The target is glyoxalase, with this sequence: MNRVTHFEIPSEHPEVSMKFFADVFGWKFEQFCEQQYWLAISGDESTPGINGAIMKPVERNQPVCNTINVQNLDETIQKIEKAGGKIVKPKFAIPSYGWLAFFMDTDGNCHGIVEEDKAAR

The starting design is a nanobody: QVQLQESGGGLVQAGGSLRLSCTTSGFTFNFSTSSWFRQAPGEEREFVGAIKKLSGSTDYADSVKGRFTISRDNAKNTFYLQMNSLKTEDTAVYYCAKLDVGISMLFVEPHLYWGQGTQVTVSS

Folding the sequences together gives this model.
Amino acid sequence: MNRVTHFEIPSEHPEVSMKFFADVFGWKFEQFCEQQYWLAISGDESTPGINGAIMKPVERNQPVCNTINVQNLDETIQKIEKAGGKIVKPKFAIPSYGWLAFFMDTDGNCHGIVEEDKAAR
Amino acid sequence: QVQLQESGGGLVQAGGSLRLSCTTSGFTFNFSTSSWFRQAPGEEREFVGAIKKLSGSTDYADSVKGRFTISRDNAKNTFYLQMNSLKTEDTAVYYCAKLDVGISMLFVEPHLYWGQGTQVTVSS
């Protein structure tokens, strides 16, 4: 818990970007449904590393975003605010999976936090 | 797209054991849950158990706790249902399912994939 487990790399040209990461690092890609969002498989599940996604941005200058798995989202939100961070997208449910929120750190970088909870709805 | 295939169903005597397998094709997302459901004739499909990809956290329906165990082999893209101490009321078609979640700052979209089902019959 409290580790980065997911990343999102926005790209204006996802096919070009995916080819770049495949050619340089051997990443593999699979489109999520028919969305402009592709799972990025950065390596073998048996080796150290994390997977992420490449996606078409939906706003200008959309940054790379990392997501952190946490044990308790509400407690983490309180710690973030006390430490000088700001919640920019309040807690919301991922039905049957868990809870998600987004925050801005003290330098204005955006990050996700996710709590696994099978009862989330 | 993700496709799921169950195997290992069959006929077994009460008190016996059976192991079901679900093989997935395609890559799975970090935020995913692998699950087993079952459906007896004339009844609604009921949850049996689940395992989360990242944490390995498991959950089971009360009716199967202590008798059934879910496990996974990520290298084989396969997850399993070990069924012990089987009872006649465990007779059903068993389905594997996978919930994948695409996450971004601007949207969250879960998508649920289902297998075709495999028959388990427990005779007295």

All structures here are computed rather than measured, so read every effect on binding as a prediction.

What does N30Q/S32W do in the nanobody's CDR1? It is predicted to destabilize the complex greatly. In the starting design, binder N30 hydrogen-bonds to the backbone of target T5, while binder S32 only grazes target Y97. The variant cannot be placed reliably, so its new contacts are unknown. Both side chains grow, which makes crowding plausible, but neither edit can be blamed alone. The start remains the working design.

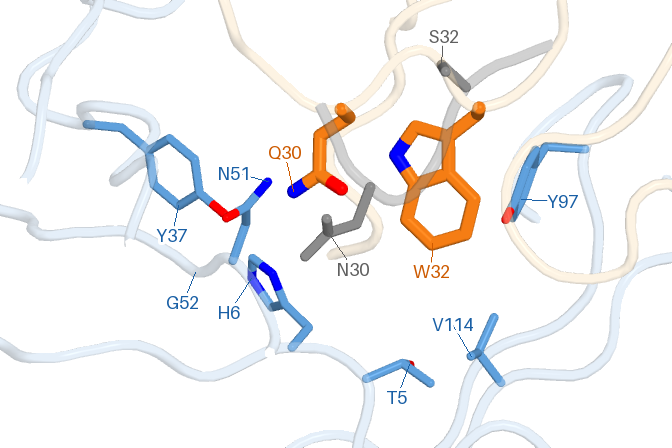
N30Q/S32W laid onto the earlier pose, with old side chains in gray, new ones in orange and target residues, including T5, N51 and Y97, in blue. Only one of the repeated predictions is pictured each time, with dashes for its possible hydrogen bonds; the text goes by what most predictions agree on, which may be fewer bonds.

What about N30F on its own? This edit is predicted to destabilize the complex, and it is dropped. Phenylalanine cannot make asparagine's side-chain hydrogen bond to target T5, and its ring needs much more room. With no dependable model of the bound variant, either explanation is possible.

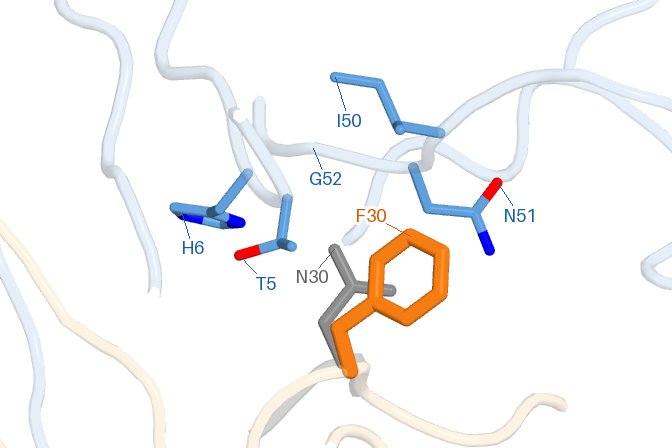
N30F beside target T5, H6 and N51.

How does T33V/H111P fare? The prediction is a large destabilization. Binder T33 in CDR1 only brushes target Y97, whereas H111 in CDR3 rests against target F32 and C33. Proline removes the histidine ring and restricts the backbone, so it might reshape CDR3. However, the variant's position on the target is uncertain, and the valine could contribute too.

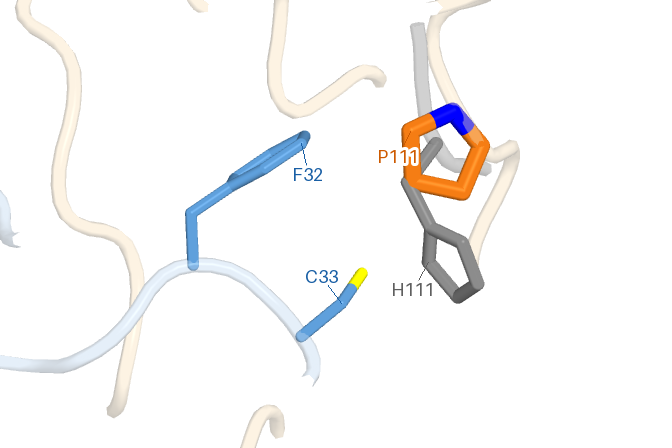
H111P laid onto the earlier pose, near target F32 and C33.

What happens with S55F/S104G/H111G? The trio is predicted to destabilize the complex severely. In the working design, S55 in CDR2 hydrogen-bonds to target E116. In CDR3, S104 contacts target M55 and makes a backbone hydrogen bond with target E8, while H111 meets target F32 and C33. No trustworthy pose emerges for the variant, but phenylalanine lacks serine's hydroxyl, and the glycines may leave CDR3 too flexible to hold its shape.

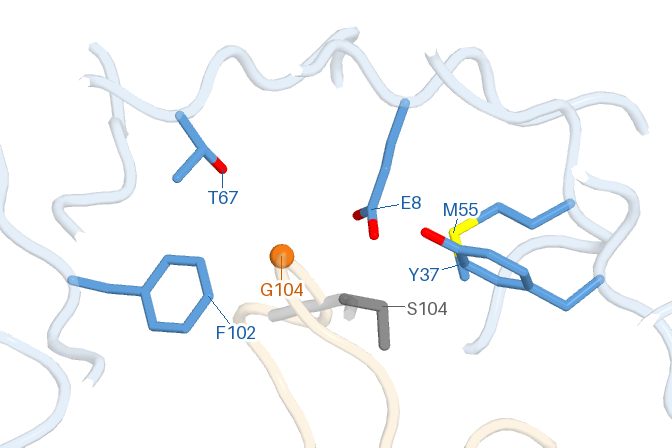
S104G among target E8, Y37 and M55.

Where does S32G/V108A/H111E land? Far behind the working design: it is predicted to destabilize the complex strongly. Binder S32 has little contact to lose, but V108 in CDR3 sits against the hydrophobic target residues F92 and I94. Alanine would cover less of that patch, and glutamate would put a charge where binder H111 meets target F32 and C33. These are inferences from the old contacts, since the new arrangement is unresolved.

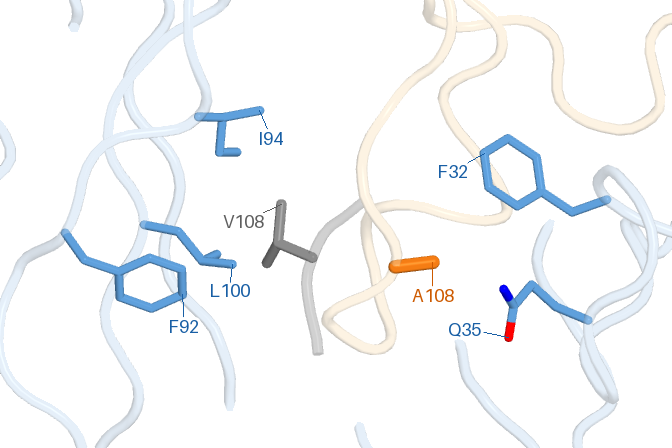
V108A laid onto the earlier pose, near target F92, I94 and L100.

How does N30L compare? Leucine is predicted to destabilize the complex, and the variant has no reliable bound structure. Like phenylalanine, it puts a bulkier, nonpolar group where the binder's asparagine reaches the backbone of target T5. The two results suggest that this spot is poorly suited to large hydrophobic side chains, though they do not separate size from polarity.

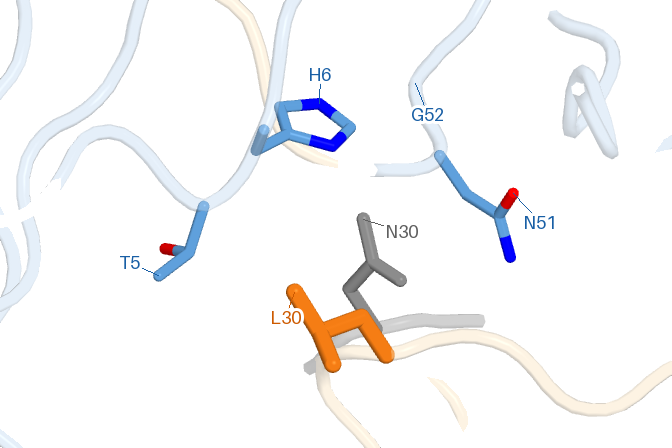
N30L next to target T5, H6 and N51.

What comes of F29E/S32Q? This CDR1 pair is predicted to destabilize the complex by a wide margin. Binder F29 lies against target F32, Y37 and L39, a largely hydrophobic surface where burying a glutamate would probably be costly. Glutamine also adds length at binder position 32, near target Y97. The variant's placement is too uncertain to say which matters more.

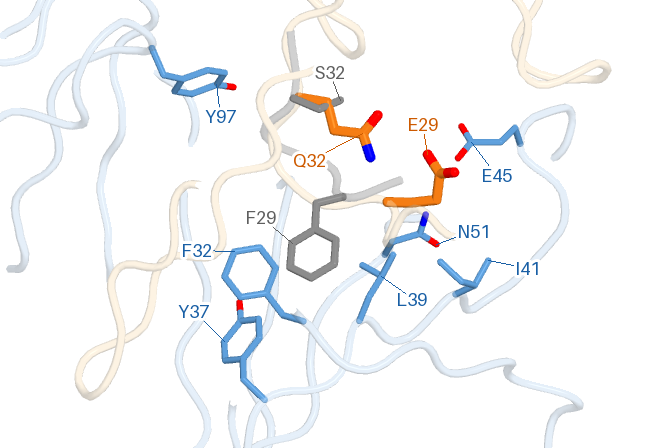
F29E/S32Q laid onto the earlier pose, with target F32, Y37, L39 and Y97.

And S104R by itself? Destabilization is the predicted result. The binder's small serine fits beside target M55, with a backbone hydrogen bond to target E8. Arginine might look like a partner for that glutamate, but opposite charges help only if the geometry lets them meet. A shortage of room is a reasonable guess, with no firm pose to confirm it.

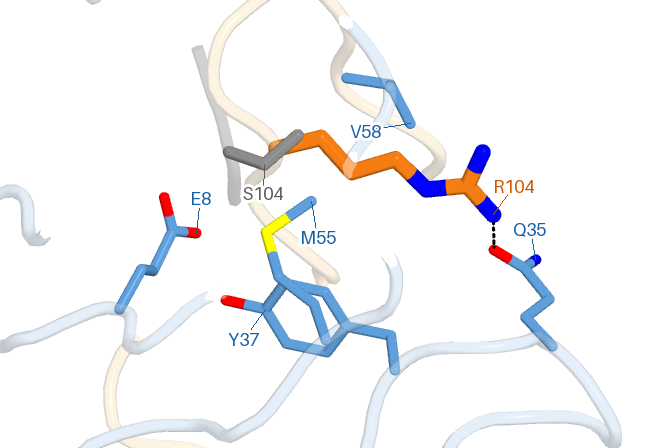
S104R near target E8, Y37 and M55.

What is the effect of F27E/L54I/S104P? Together these edits are predicted to destabilize the complex sharply, so the start is still the working design. Binder F27 in CDR1 lies along target E30 and I41, and L54 in CDR2 touches target T5. The new glutamate could repel target E30, while proline, which has no backbone NH, could disturb the hydrogen bond between binder position 104 and target E8. The modeling does not settle how this variant sits.

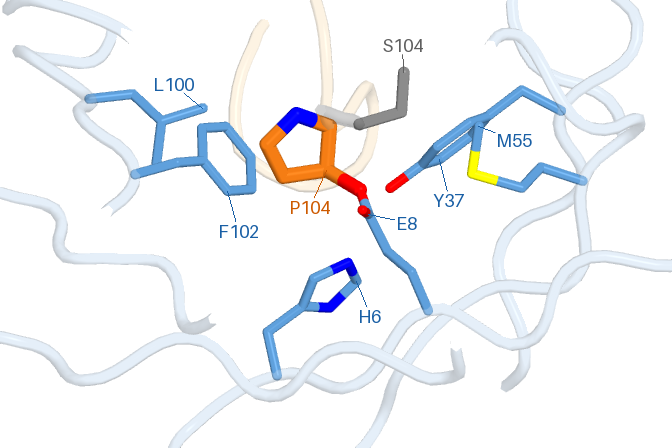
S104P with target H6, E8, Y37 and M55.

What does G102A do in CDR3? It is predicted to stabilize the complex greatly, and the variant becomes the working design. The binder's glycine hardly reaches target F32 and Y37, whereas alanine's methyl group settles against both aromatic residues. Binder F107 also gains contact with target Q35. Since this is the only edit, the credit is clear. The methyl probably fills a small hydrophobic gap, and it may also make the loop less flexible.

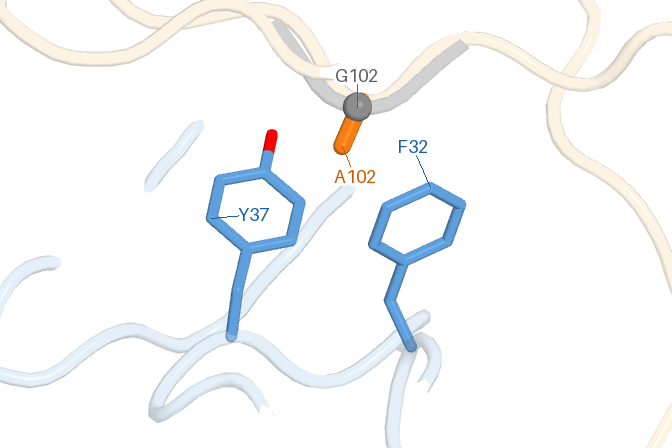
G102A beside target F32 and Y37.

How does K52Y/F107Q fare on top of that? The pair is predicted to stabilize the complex, and both edits are carried forward. In CDR2, tyrosine keeps lysine's contacts with target Y97 and E116 and adds hydrogen bonding to the backbone of target Y97, D117 and K118. In CDR3, glutamine gives up phenylalanine's packing against target Q35 and Y37, and only skims the surface.

Elsewhere, binder T33 closes onto target Y97, while the salt bridge from binder D59 to target K118 is lost, along with some CDR3 packing. The tyrosine looks like the source of the gain, but this variant does not isolate it.

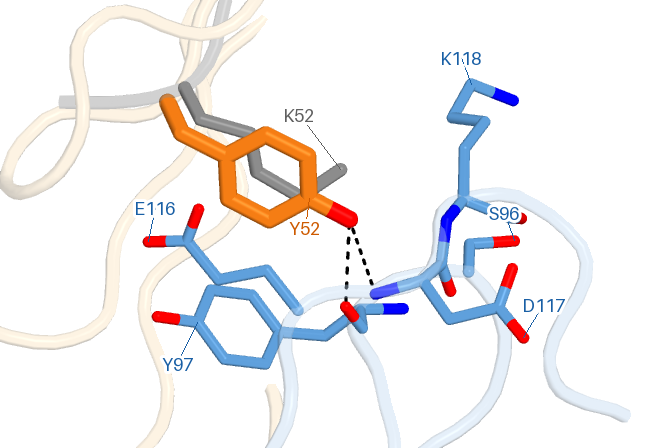
K52Y with target Y97, E116, D117 and K118.

What follows from S104V/Q107L? A large destabilization is predicted, and neither edit is kept. Binder S104 now touches the target only lightly, and valine makes closer contact with target Y37, M55 and V58. The leucine merely grazes target V58. Meanwhile, backbone hydrogen bonds disappear between binder I103 and target H6, and between binder M105 and target E8. The branched valine may nudge the loop out of register, at a cost that extra packing cannot repay.

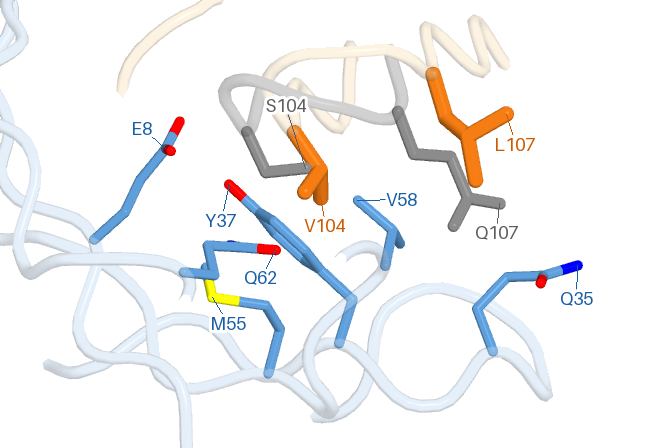
S104V/Q107L among target E8, Y37, M55 and V58.

What about Y52P? Proline here is predicted to destabilize the complex. It still touches target E116, but loses tyrosine's hydrogen bonds to the target backbone and its contact with target Y97. Binder T33 also comes away from that residue. The salt bridge between binder D59 and target K118 returns, apparently without making up the difference, so the tyrosine stays.

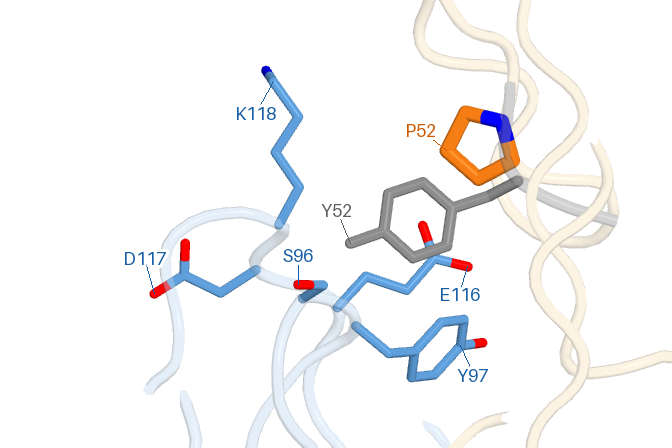
Y52P near target Y97, E116 and K118.

How does the complex respond to N30S? Its predicted stability is essentially unchanged, and the working design stays as it is. In that design, binder N30 hydrogen-bonds to target H6 and to the backbone of target T5 and N51. Serine makes only glancing contacts, so those bonds seem dispensable. This suggests that phenylalanine and leucine suffer here from their bulk or greasiness more than from a missing hydrogen bond.

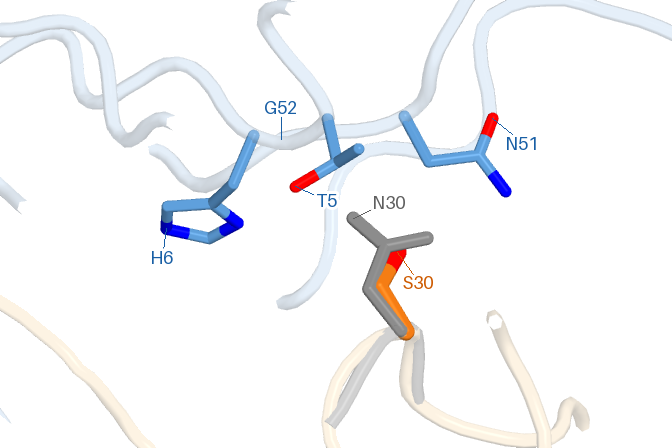
N30S beside target T5, H6 and N51.

Where does F31S/L54N/L99M come out? It is predicted to destabilize the complex heavily and is set aside. Binder F31 in CDR1 nestles among target H6, T67, Y97 and V114, and serine retains only a faint touch on Y97. Nearby, binder F27 and N30 lose hydrogen bonds to the target. The other edits preserve their contacts, N54 with target T5 and M99 with target S96 and Y97. The missing ring is therefore the likeliest cause, though it is not tested alone.

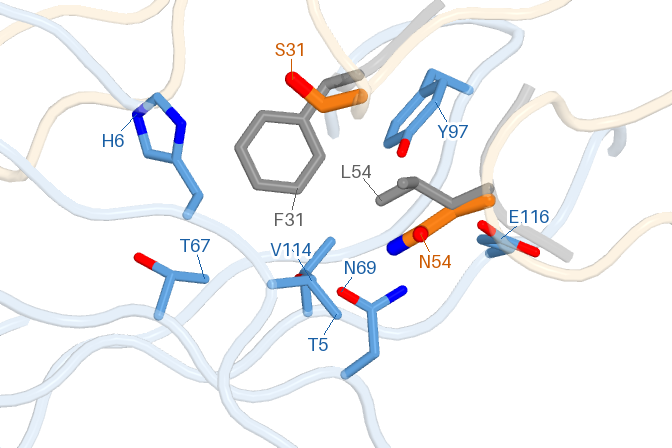
F31S/L54N with target T5, H6, T67, Y97 and V114.

What does Y52I do? This edit is predicted to destabilize the complex strongly, and it is not kept. Like proline, isoleucine holds on to target E116 but loses the hydrogen bonds, and neither it nor binder T33 rests on target Y97. The site appears to favor tyrosine's reach and hydroxyl over hydrophobicity alone. The contacts do not explain why isoleucine does worse than proline.

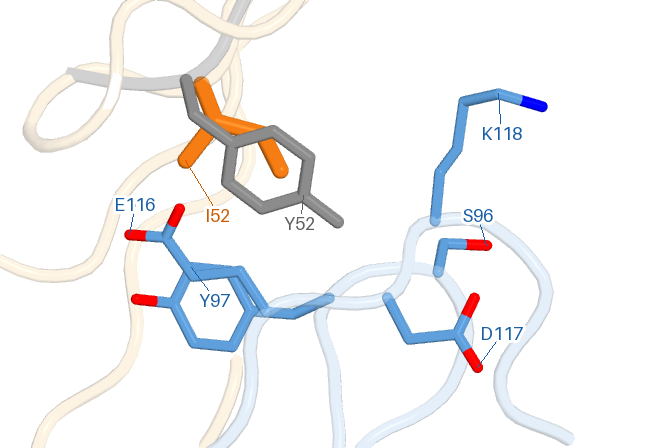
Y52I near target Y97, E116 and K118.

What happens with F29S/N30T/L106Y? The combination is predicted to stabilize the complex, and it becomes the working design. In CDR3, tyrosine keeps leucine's contacts with target V58, E59 and Q62 and adds a hydrogen bond to E59. In CDR1, serine gives up phenylalanine's packing against target F32, Y37 and L39, and threonine loses asparagine's hydrogen bonds.

Elsewhere, binder D100 now meets target F32, binder L54 reaches target N69, and binder D59 regains its salt bridge with target K118. The tyrosine plausibly suits its partly polar surroundings, but the gain belongs to the three edits together.

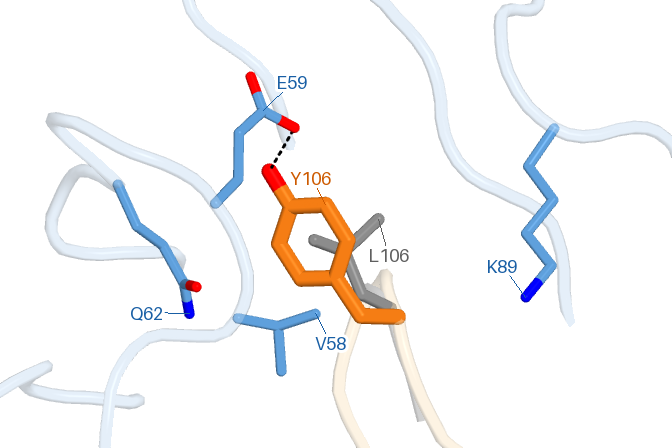
L106Y beside target V58, E59 and Q62.

This variant is the best overall. It carries F29S/N30T/K52Y/G102A/L106Y/F107Q and is predicted to form a far more stable complex than the start, with a confidently modeled interface.

Its sequence is: QVQLQESGGGLVQAGGSLRLSCTTSGFTSTFSTSSWFRQAPGEEREFVGAIYKLSGSTDYADSVKGRFTISRDNAKNTFYLQMNSLKTEDTAVYYCAKLDVAISMYQVEPHLYWGQGTQVTVSS

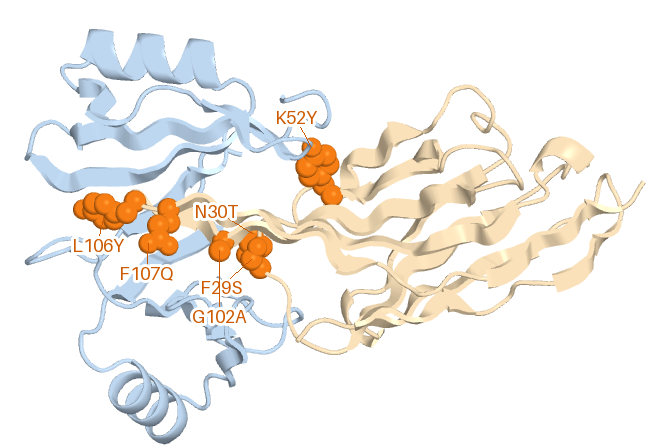
The whole final complex, with the target in pale blue, the binder in pale orange and side chains that differ from the start as orange spheres.

So what does this target want from a binder? The predictions favor a CDR3 that fits closely against its hydrophobic surface. The clearest case is alanine in place of glycine at binder position 102, against target F32 and Y37. Around it, binder V101, I103, M105 and V108 cover target F92, I94, Y97, L100 and F102, while binder H111 meets target F32 and C33.

They also favor aromatic side chains at particular binder positions: phenylalanine at 31 among target H6, T67, Y97 and V114, and tyrosine at 52, where it can both pack and hydrogen-bond to the target backbone. Tyrosine at 106, beside target E59, looks useful too. The evidence for positions 31 and 106 comes only from combined edits, and the best design does without the rings at 29 and 107.

Small polar side chains are the favored choice at binder position 30 (asparagine, serine or threonine) and at 104, where every variant that replaces serine does worse. The predictions argue against large hydrophobic residues at 30 and against proline or isoleucine at 52. More tentatively, since these edits never come alone, they discourage glutamate at 27 or 29, shrinking F31 or V108, and replacing the binder's S32 or H111.